The binder, an antibody Fv, covers a surface of methylmalonyl-CoA epimerase from Gemmatimonadota made mostly of two helices and their neighbouring loops. One helix, near the N terminus, presents a glutamine and a glutamate side by side. The other offers a nonpolar patch of alanine and leucine that runs into a glycine-proline loop.

Target sequence: MNGLPLDHVGVAVPSIQESAAIFEPVTGATCSHIEELPEQDVNVAFLGSVELIEPRSDSSPIARFLASHGPGLHHIAYRVADLRETLQHLNTREFQLIDQNPRPGAQGHLVAFIHPKSTGGTLIELVQHVR

Starting design: VH: QVQLVQSGAEVKKPGASVKVSCKAFGYTFTIYYMHWVRQAPGQGLEWVGWIMPFFGITNYAQKFQGRVTMTRDTSISTAYMELSRLRSDDTAVYYCARRRFPPNGLAIWGQGTMVTVSS VL: DIQMTQSPSSVSASVGDRVTIACRASESVDNYLNWYQQRPGKAPQLLIYAASSLESGVPSRFSGSGSGTDFTLTINSLQPEDFATYYCQQNLRGRYTFGGGTKLEIK

All structures and outcomes here come from computational prediction, and none has been measured in an experiment. HC and LC mark the binder's heavy and light chains, each numbered sequentially rather than by an antibody scheme. The baseline is the best design so far, and each candidate is made from it.

In the starting model, target Glu18 takes hydrogen bonds from HC His35 and LC Tyr96, forms a salt bridge with HC Arg99, and lies against HC Tyr33 and Trp50. LC Tyr32 and Asn91 engage the adjacent target Gln17. HC Ile31 rests on target Leu66 and Ala67, while HC Met52, Phe54 and Phe55 gather around target Pro71.

## Candidate 1

With HC Y32N, HC I57T and LC R93Y, the design is a far poorer predicted binder than the start. In the baseline, HC Tyr32 hydrogen bonds to target Asp58, LC Arg93 forms a salt bridge with target Glu24, and HC Ile57 only grazes target Ile22. The mutant cannot be placed reliably on the target, so its contacts are unknown. Asparagine may be too short for the hydrogen bond, and tyrosine lacks the charge for the salt bridge, but the effects cannot be separated.

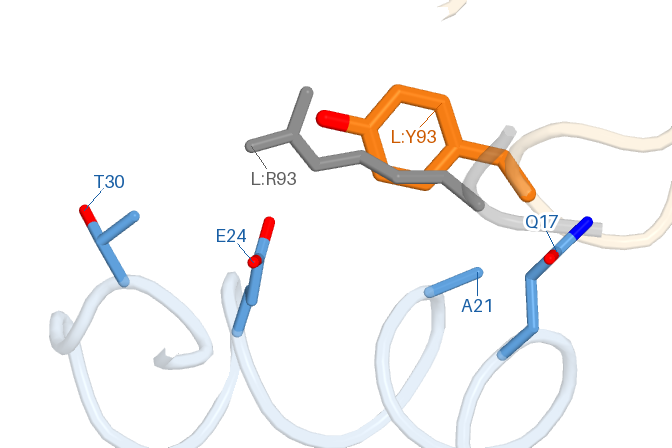
LC R93Y, with the old side chain in gray, the new one in orange, and target Gln17, Ala21, Glu24 and Thr30 in blue. Here and below, any dashes link polar atoms that lie close in one sampled model; some don't hold up in repeat predictions, and the text doesn't count them.

## Candidate 2

HC I31F, HC H35M and LC G94Y together decrease predicted affinity sharply. The model settles on no dependable binding mode, leaving only the old contacts as a guide. Methionine cannot reproduce the hydrogen bond from HC His35 to target Glu18. The new rings may also crowd the interface where HC Ile31 meets target Leu66 and Ala67 and where LC Gly94 skims target Gln17 and Glu18.

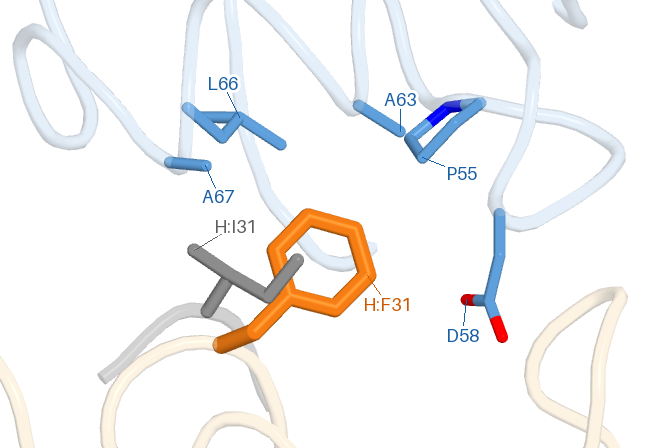
HC I31F is shown with target Pro55, Asp58, Ala63, Leu66 and Ala67.

## Candidate 3

HC Y32E, alone in CDR-H1, underperforms in silico by a wide margin. The original tyrosine hydrogen bonds to target Asp58, and the mutant's placement is too uncertain to read. A carboxylate would normally be unable to donate that bond and could repel the aspartate. Together with the asparagine in candidate 1, this suggests that polarity alone does not replace the tyrosine's ring and hydroxyl.

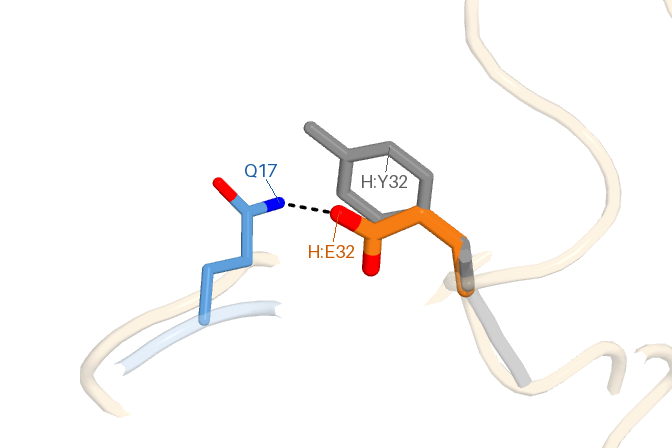
HC Y32E is shown near target Gln17, with the old binder laid onto the new pose.

## Candidate 4

Predicted affinity decreases steeply with HC F54R in CDR-H2. The baseline phenylalanine lies across target His69, Gly70 and Pro71, and no trustworthy complex emerges for the arginine. Glycine and proline offer a ring a surface to rest on but no charge to pair with, so a flexible cation is probably a poor match.

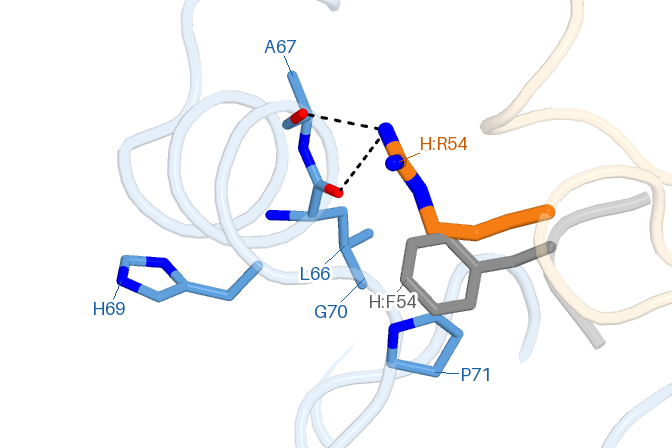
HC F54R is shown with target Leu66, Ala67, His69, Gly70 and Pro71.

## Candidate 5

Combining HC H35R, HC P102N and LC G94R gives a much poorer predicted binder. Before mutation, HC His35 hydrogen bonds to target Glu18, HC Pro102 brushes target Asn43 and Pro55, and LC Gly94 sits at the edge of target Gln17 and Glu18. The new arrangement is unresolved. Arginines near a glutamate look attractive by charge, but their bulk may not fit, and the asparagine could also contribute to the loss.

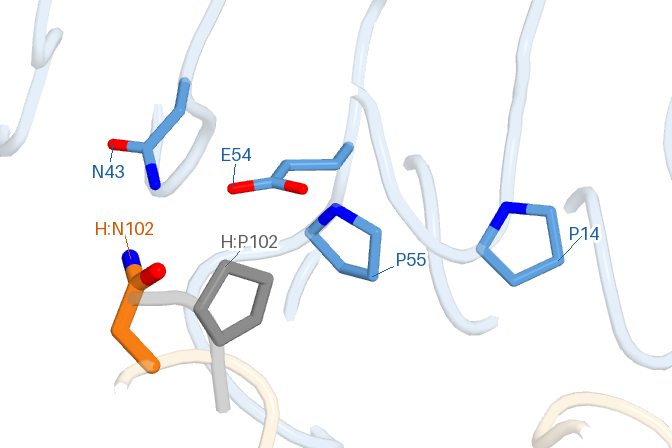
HC P102N is shown with target Pro14, Asn43, Glu54 and Pro55.

## Candidate 6

The single mutation HC F54L underperforms heavily in silico. Phenylalanine's contact with target His69, Gly70 and Pro71 gives way to a complex that cannot be modelled with confidence. Because nonpolar leucine fails as charged arginine does, the site seems to need the breadth of an aromatic ring as well as hydrophobicity. The starting design remains the baseline.

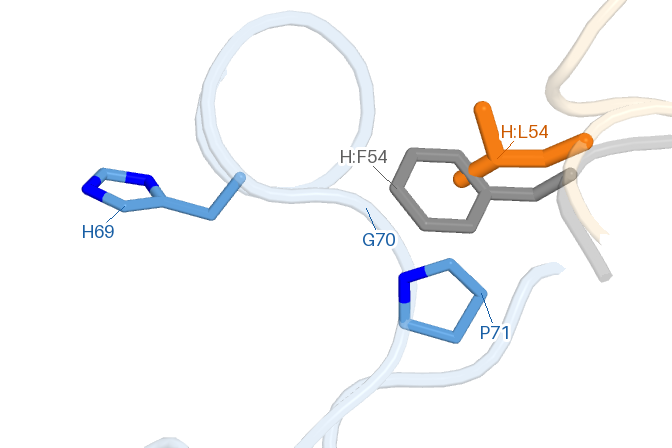
HC F54L is shown beside target His69, Gly70 and Pro71.

## Candidate 7

With HC I31M, HC F54Y and HC P103R, predicted affinity increases greatly. HC Met31 keeps the contacts with target Leu66 and Ala67 and also reaches Ala63, as suits a longer, flexible side chain on a nonpolar helix face. HC Tyr54 keeps a ring on target Gly70 and Pro71. HC Arg103 has no persistent partner on the target, whereas the proline lightly touched target Gln17.

Elsewhere, HC Met52 now meets target Pro14, and LC Tyr32 hydrogen bonds to the backbone of target Ile34. Broader packing is a plausible reason for the gain, though no single mutation can be credited. All three are carried forward as the new baseline.

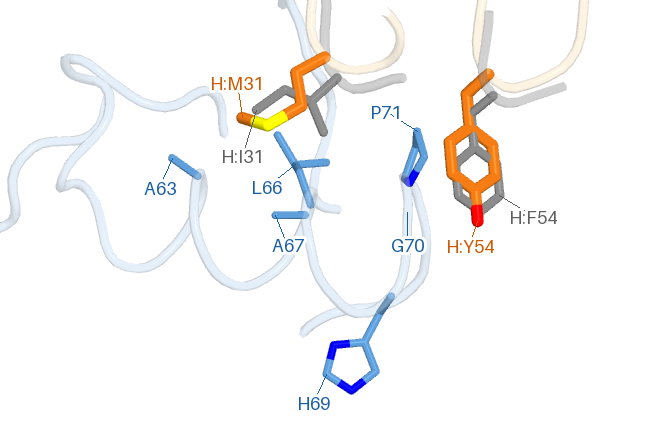
HC I31M and HC F54Y are shown with target Ala63, Leu66, Ala67, His69, Gly70 and Pro71.

## Candidate 8

HC H35D, HC F101H and LC Y32W make a far poorer predicted binder than the new baseline. HC Asp35 loses the histidine's hydrogen bond and packing with target Glu18. LC Trp32 still lies against target Gln17 and Ile34 but lacks tyrosine's bond to the Ile34 backbone. HC His101 trades contact with target Ser57 for packing on Pro55 and a hydrogen bond to the Pro14 backbone.

HC Tyr33 also loses its bond to target Ser19, and HC Trp50 and Ile57 come away from target Ile22. The new contacts, including one between HC Thr28 and target Ala67, apparently cannot offset this looser hold on the N-terminal helix.

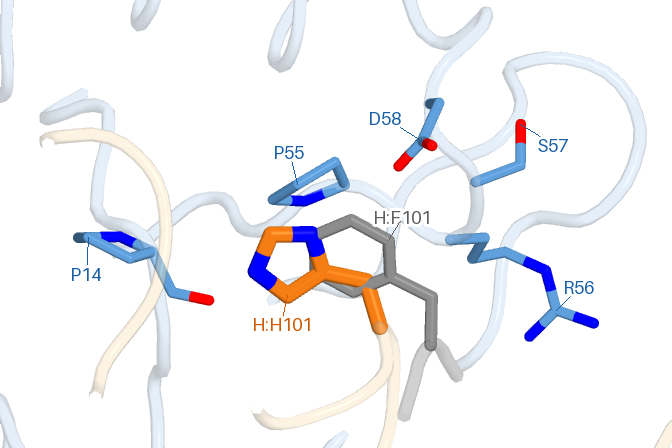
HC F101H is shown with target Pro14, Pro55, Arg56, Ser57 and Asp58.

## Candidate 9

HC R99E reverses a charge in CDR-H3, and predicted affinity decreases. In this baseline the arginine hydrogen bonds to target Ser15 and forms a salt bridge with target Glu54. Glutamate gives up both and sits close to the like charge of target Glu18, which also loses its packing against HC His35. This acidic part of the target appears to prefer a positive partner.

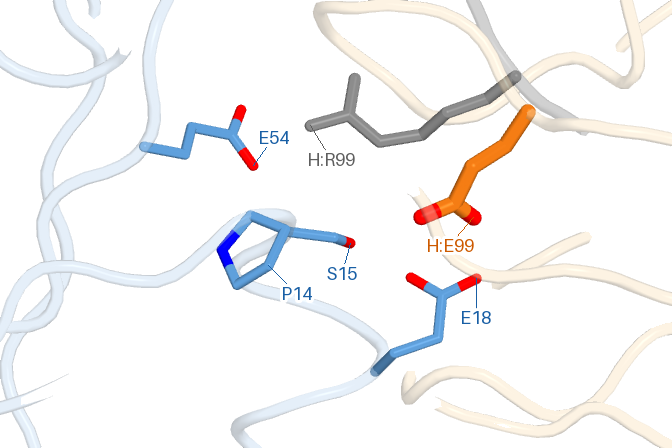
HC R99E is shown among target Pro14, Ser15, Glu18 and Glu54.

## Candidate 10

The candidate carrying HC W50D, HC F101E and LC Y32Q underperforms severely in silico. HC Trp50 covers target Glu18 and Ile22 in the baseline, whereas aspartate puts a negative charge beside that glutamate. HC Glu101 loses the contact with target Ser57 and finds no stable substitute. LC Gln32 hydrogen bonds to target Gln17 but lets go of Ile34, and LC Tyr96 loses its bond to target Glu18. Repulsion and the removal of aromatic surface probably both contribute.

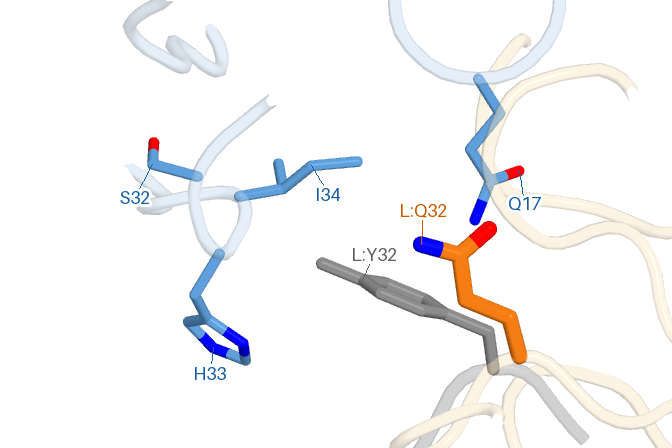
LC Y32Q is shown with target Gln17, Ser32, His33 and Ile34.

## Candidate 11

HC I57M, in CDR-H2, yields a much poorer predicted binder. Both isoleucine and methionine lie against target Ile22, so the contacts do not explain the loss. The stiffer, branched shape of isoleucine may matter, but that is conjecture.

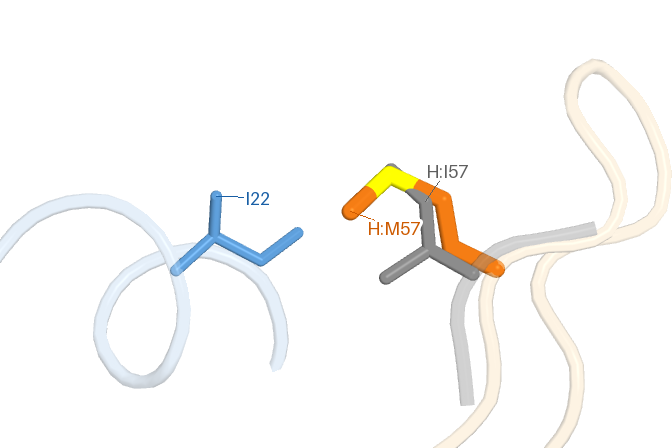
HC I57M is shown next to target Ile22.

## Candidate 12

LC R93G, in CDR-L3, leaves predicted affinity about the same. Arginine's packing and salt bridge with target Glu24 disappear, and glycine makes only glancing contact with target Gln17 and Ala21. The salt bridge therefore seems to add little, as is common for charge pairs that compete with water. Its loss alone is unlikely to explain candidate 1. The baseline keeps the arginine.

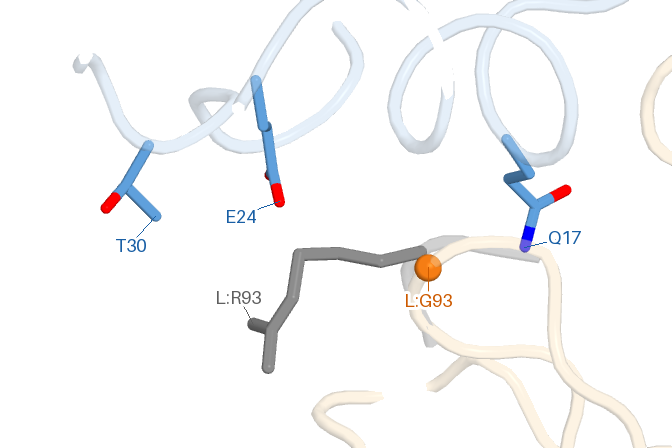
LC R93G is shown with target Gln17, Glu24 and Thr30.

## Candidate 13

At the next position, LC G94Q underperforms the baseline in silico. The baseline glycine makes a main-chain hydrogen bond to the backbone of target Gln17. Glutamine touches target Ala21 instead, and LC Tyr96 loses its bond to target Glu18. A side chain here may hinder the loop's close approach to the helix, which would also fit the tyrosine and arginine tried in candidates 2 and 5.

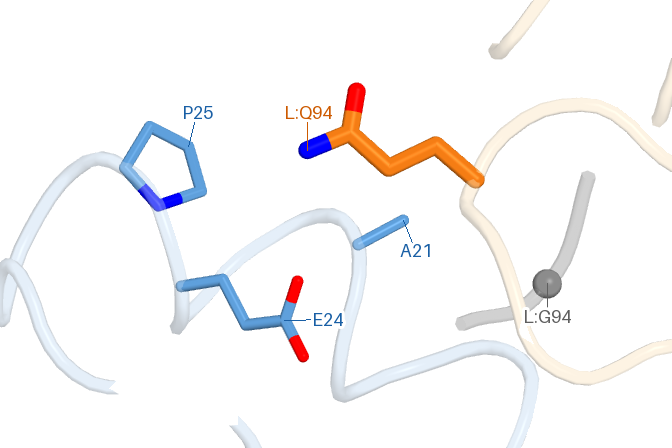
LC G94Q is shown with target Ala21, Glu24 and Pro25, with the old binder laid onto the new pose.

## Candidate 14

HC P102G, in CDR-H3, gives a better predicted binder. Proline rests against target Arg56, while glycine uses its backbone to hydrogen bond to target Asn43 and to the main chain of target Pro55. Removing the proline ring frees an amide NH and allows more backbone conformations, which likely lets the loop settle into these bonds. HC Phe101 also reaches target Ala63, although HC Tyr33 loses its packing on target Ser15 and HC Arg99 its hydrogen bond to that serine. The mutation joins the baseline.

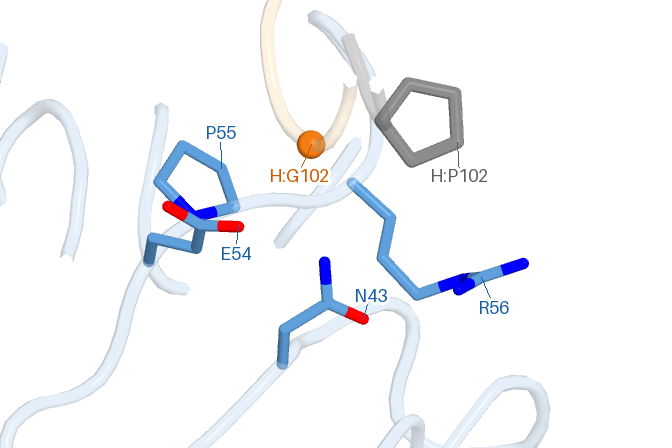
HC P102G is shown with target Asn43, Glu54, Pro55 and Arg56.

## Candidate 15

HC Y54L, HC R99Q and HC F101Y together decrease predicted affinity by a large margin. In the baseline, HC Tyr54 covers target Gly70 and Pro71 and hydrogen bonds to the His69 backbone. HC Arg99 bonds to target Gln17 and pairs with Glu18, and HC Phe101 lies against target Pro55, Ser57, Asp58 and Ala63. The mutant has no reliable modelled position. Losing the ring at HC 54 and the positive charge at HC 99 echoes candidates 6 and 9, so the effect of HC Tyr101 itself remains unknown.

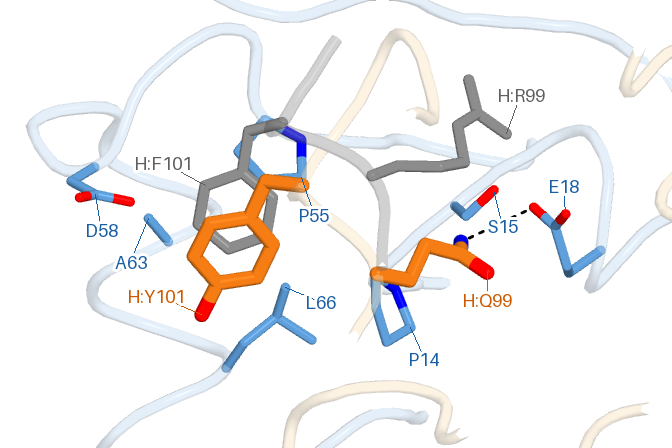
HC F101Y and HC R99Q are shown with target residues including Ser15, Glu18, Pro55, Asp58 and Ala63.

## Candidate 16

With HC M31K, HC F101K and LC D30E, the design underperforms in silico. HC Lys31 only skims target Pro14, Ala63 and Ala67, where methionine sits against target Ala63, Leu66 and Ala67. HC Lys101 runs along target Pro55 to Asp58 and forms a salt bridge with that aspartate, but it leaves target Ala63, and HC Tyr32 loses its own bond to target Asp58.

LC Glu30 keeps a hydrogen bond to target His33 without aspartate's packing, and LC Tyr32 gains a bond to the same histidine. The new polar contacts seem not to repay the lost packing, and the baseline is unchanged.

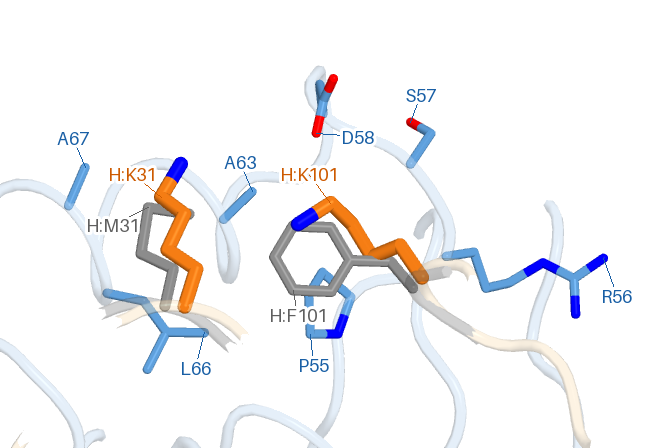
HC F101K and HC M31K are shown with target Pro55 to Asp58, Ala63, Leu66 and Ala67.

## The resulting design

The best design is candidate 14, which carries HC I31M, F54Y, P102G and P103R with an unchanged light chain. It is a far better predicted binder than the start, and its interface is modelled with confidence.

Final design: VH: QVQLVQSGAEVKKPGASVKVSCKAFGYTFTMYYMHWVRQAPGQGLEWVGWIMPYFGITNYAQKFQGRVTMTRDTSISTAYMELSRLRSDDTAVYYCARRRFGRNGLAIWGQGTMVTVSS VL: DIQMTQSPSSVSASVGDRVTIACRASESVDNYLNWYQQRPGKAPQLLIYAASSLESGVPSRFSGSGSGTDFTLTINSLQPEDFATYYCQQNLRGRYTFGGGTKLEIK

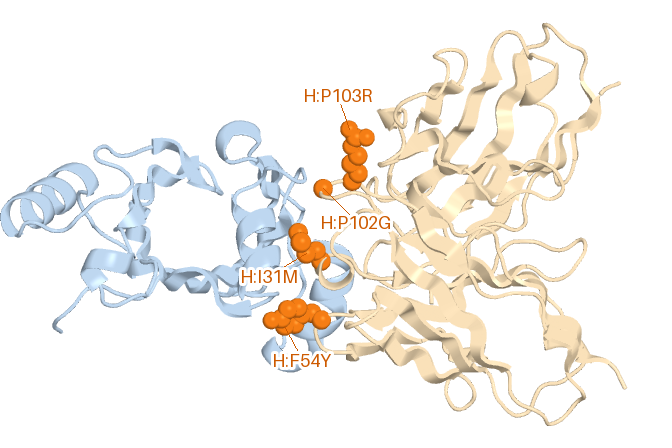
The whole final complex is shown with the target in pale blue, the binder in pale orange, and the side chains that differ from the start as orange spheres.

## What this target wants

The predictions favor a binder that surrounds target Gln17 and Glu18 with hydrogen bond partners, aromatic rings and a positive charge. HC His35, HC Arg99 and LC Tyr96 make the polar contacts to the glutamate, with HC Tyr33 and Trp50 packed alongside. LC Tyr32, Asn91 and the backbone of Gly94 hold the glutamine. Farther along that helix, target Ile22 is better served by isoleucine than by methionine at HC 57.

On the other helix and its flanking loops, the models favor an aromatic ring at HC 54 and tyrosine at HC 32, facing target Asp58. Nonpolar packing from methionine at HC 31 and phenylalanine at HC 101 also appears useful, although these positions are only changed alongside others. Glycine is preferred at HC 102 and LC 94, where the binder's backbone makes the hydrogen bonds.

The predictions argue against acidic side chains near target Glu18 or Asp58, against removing the ring over target Gly70 and Pro71, and against added bulk at LC 94. A salt bridge is no guarantee of higher predicted affinity: the one to target Glu24 appears dispensable, and a new one to target Asp58 does not rescue a design that gives up packing.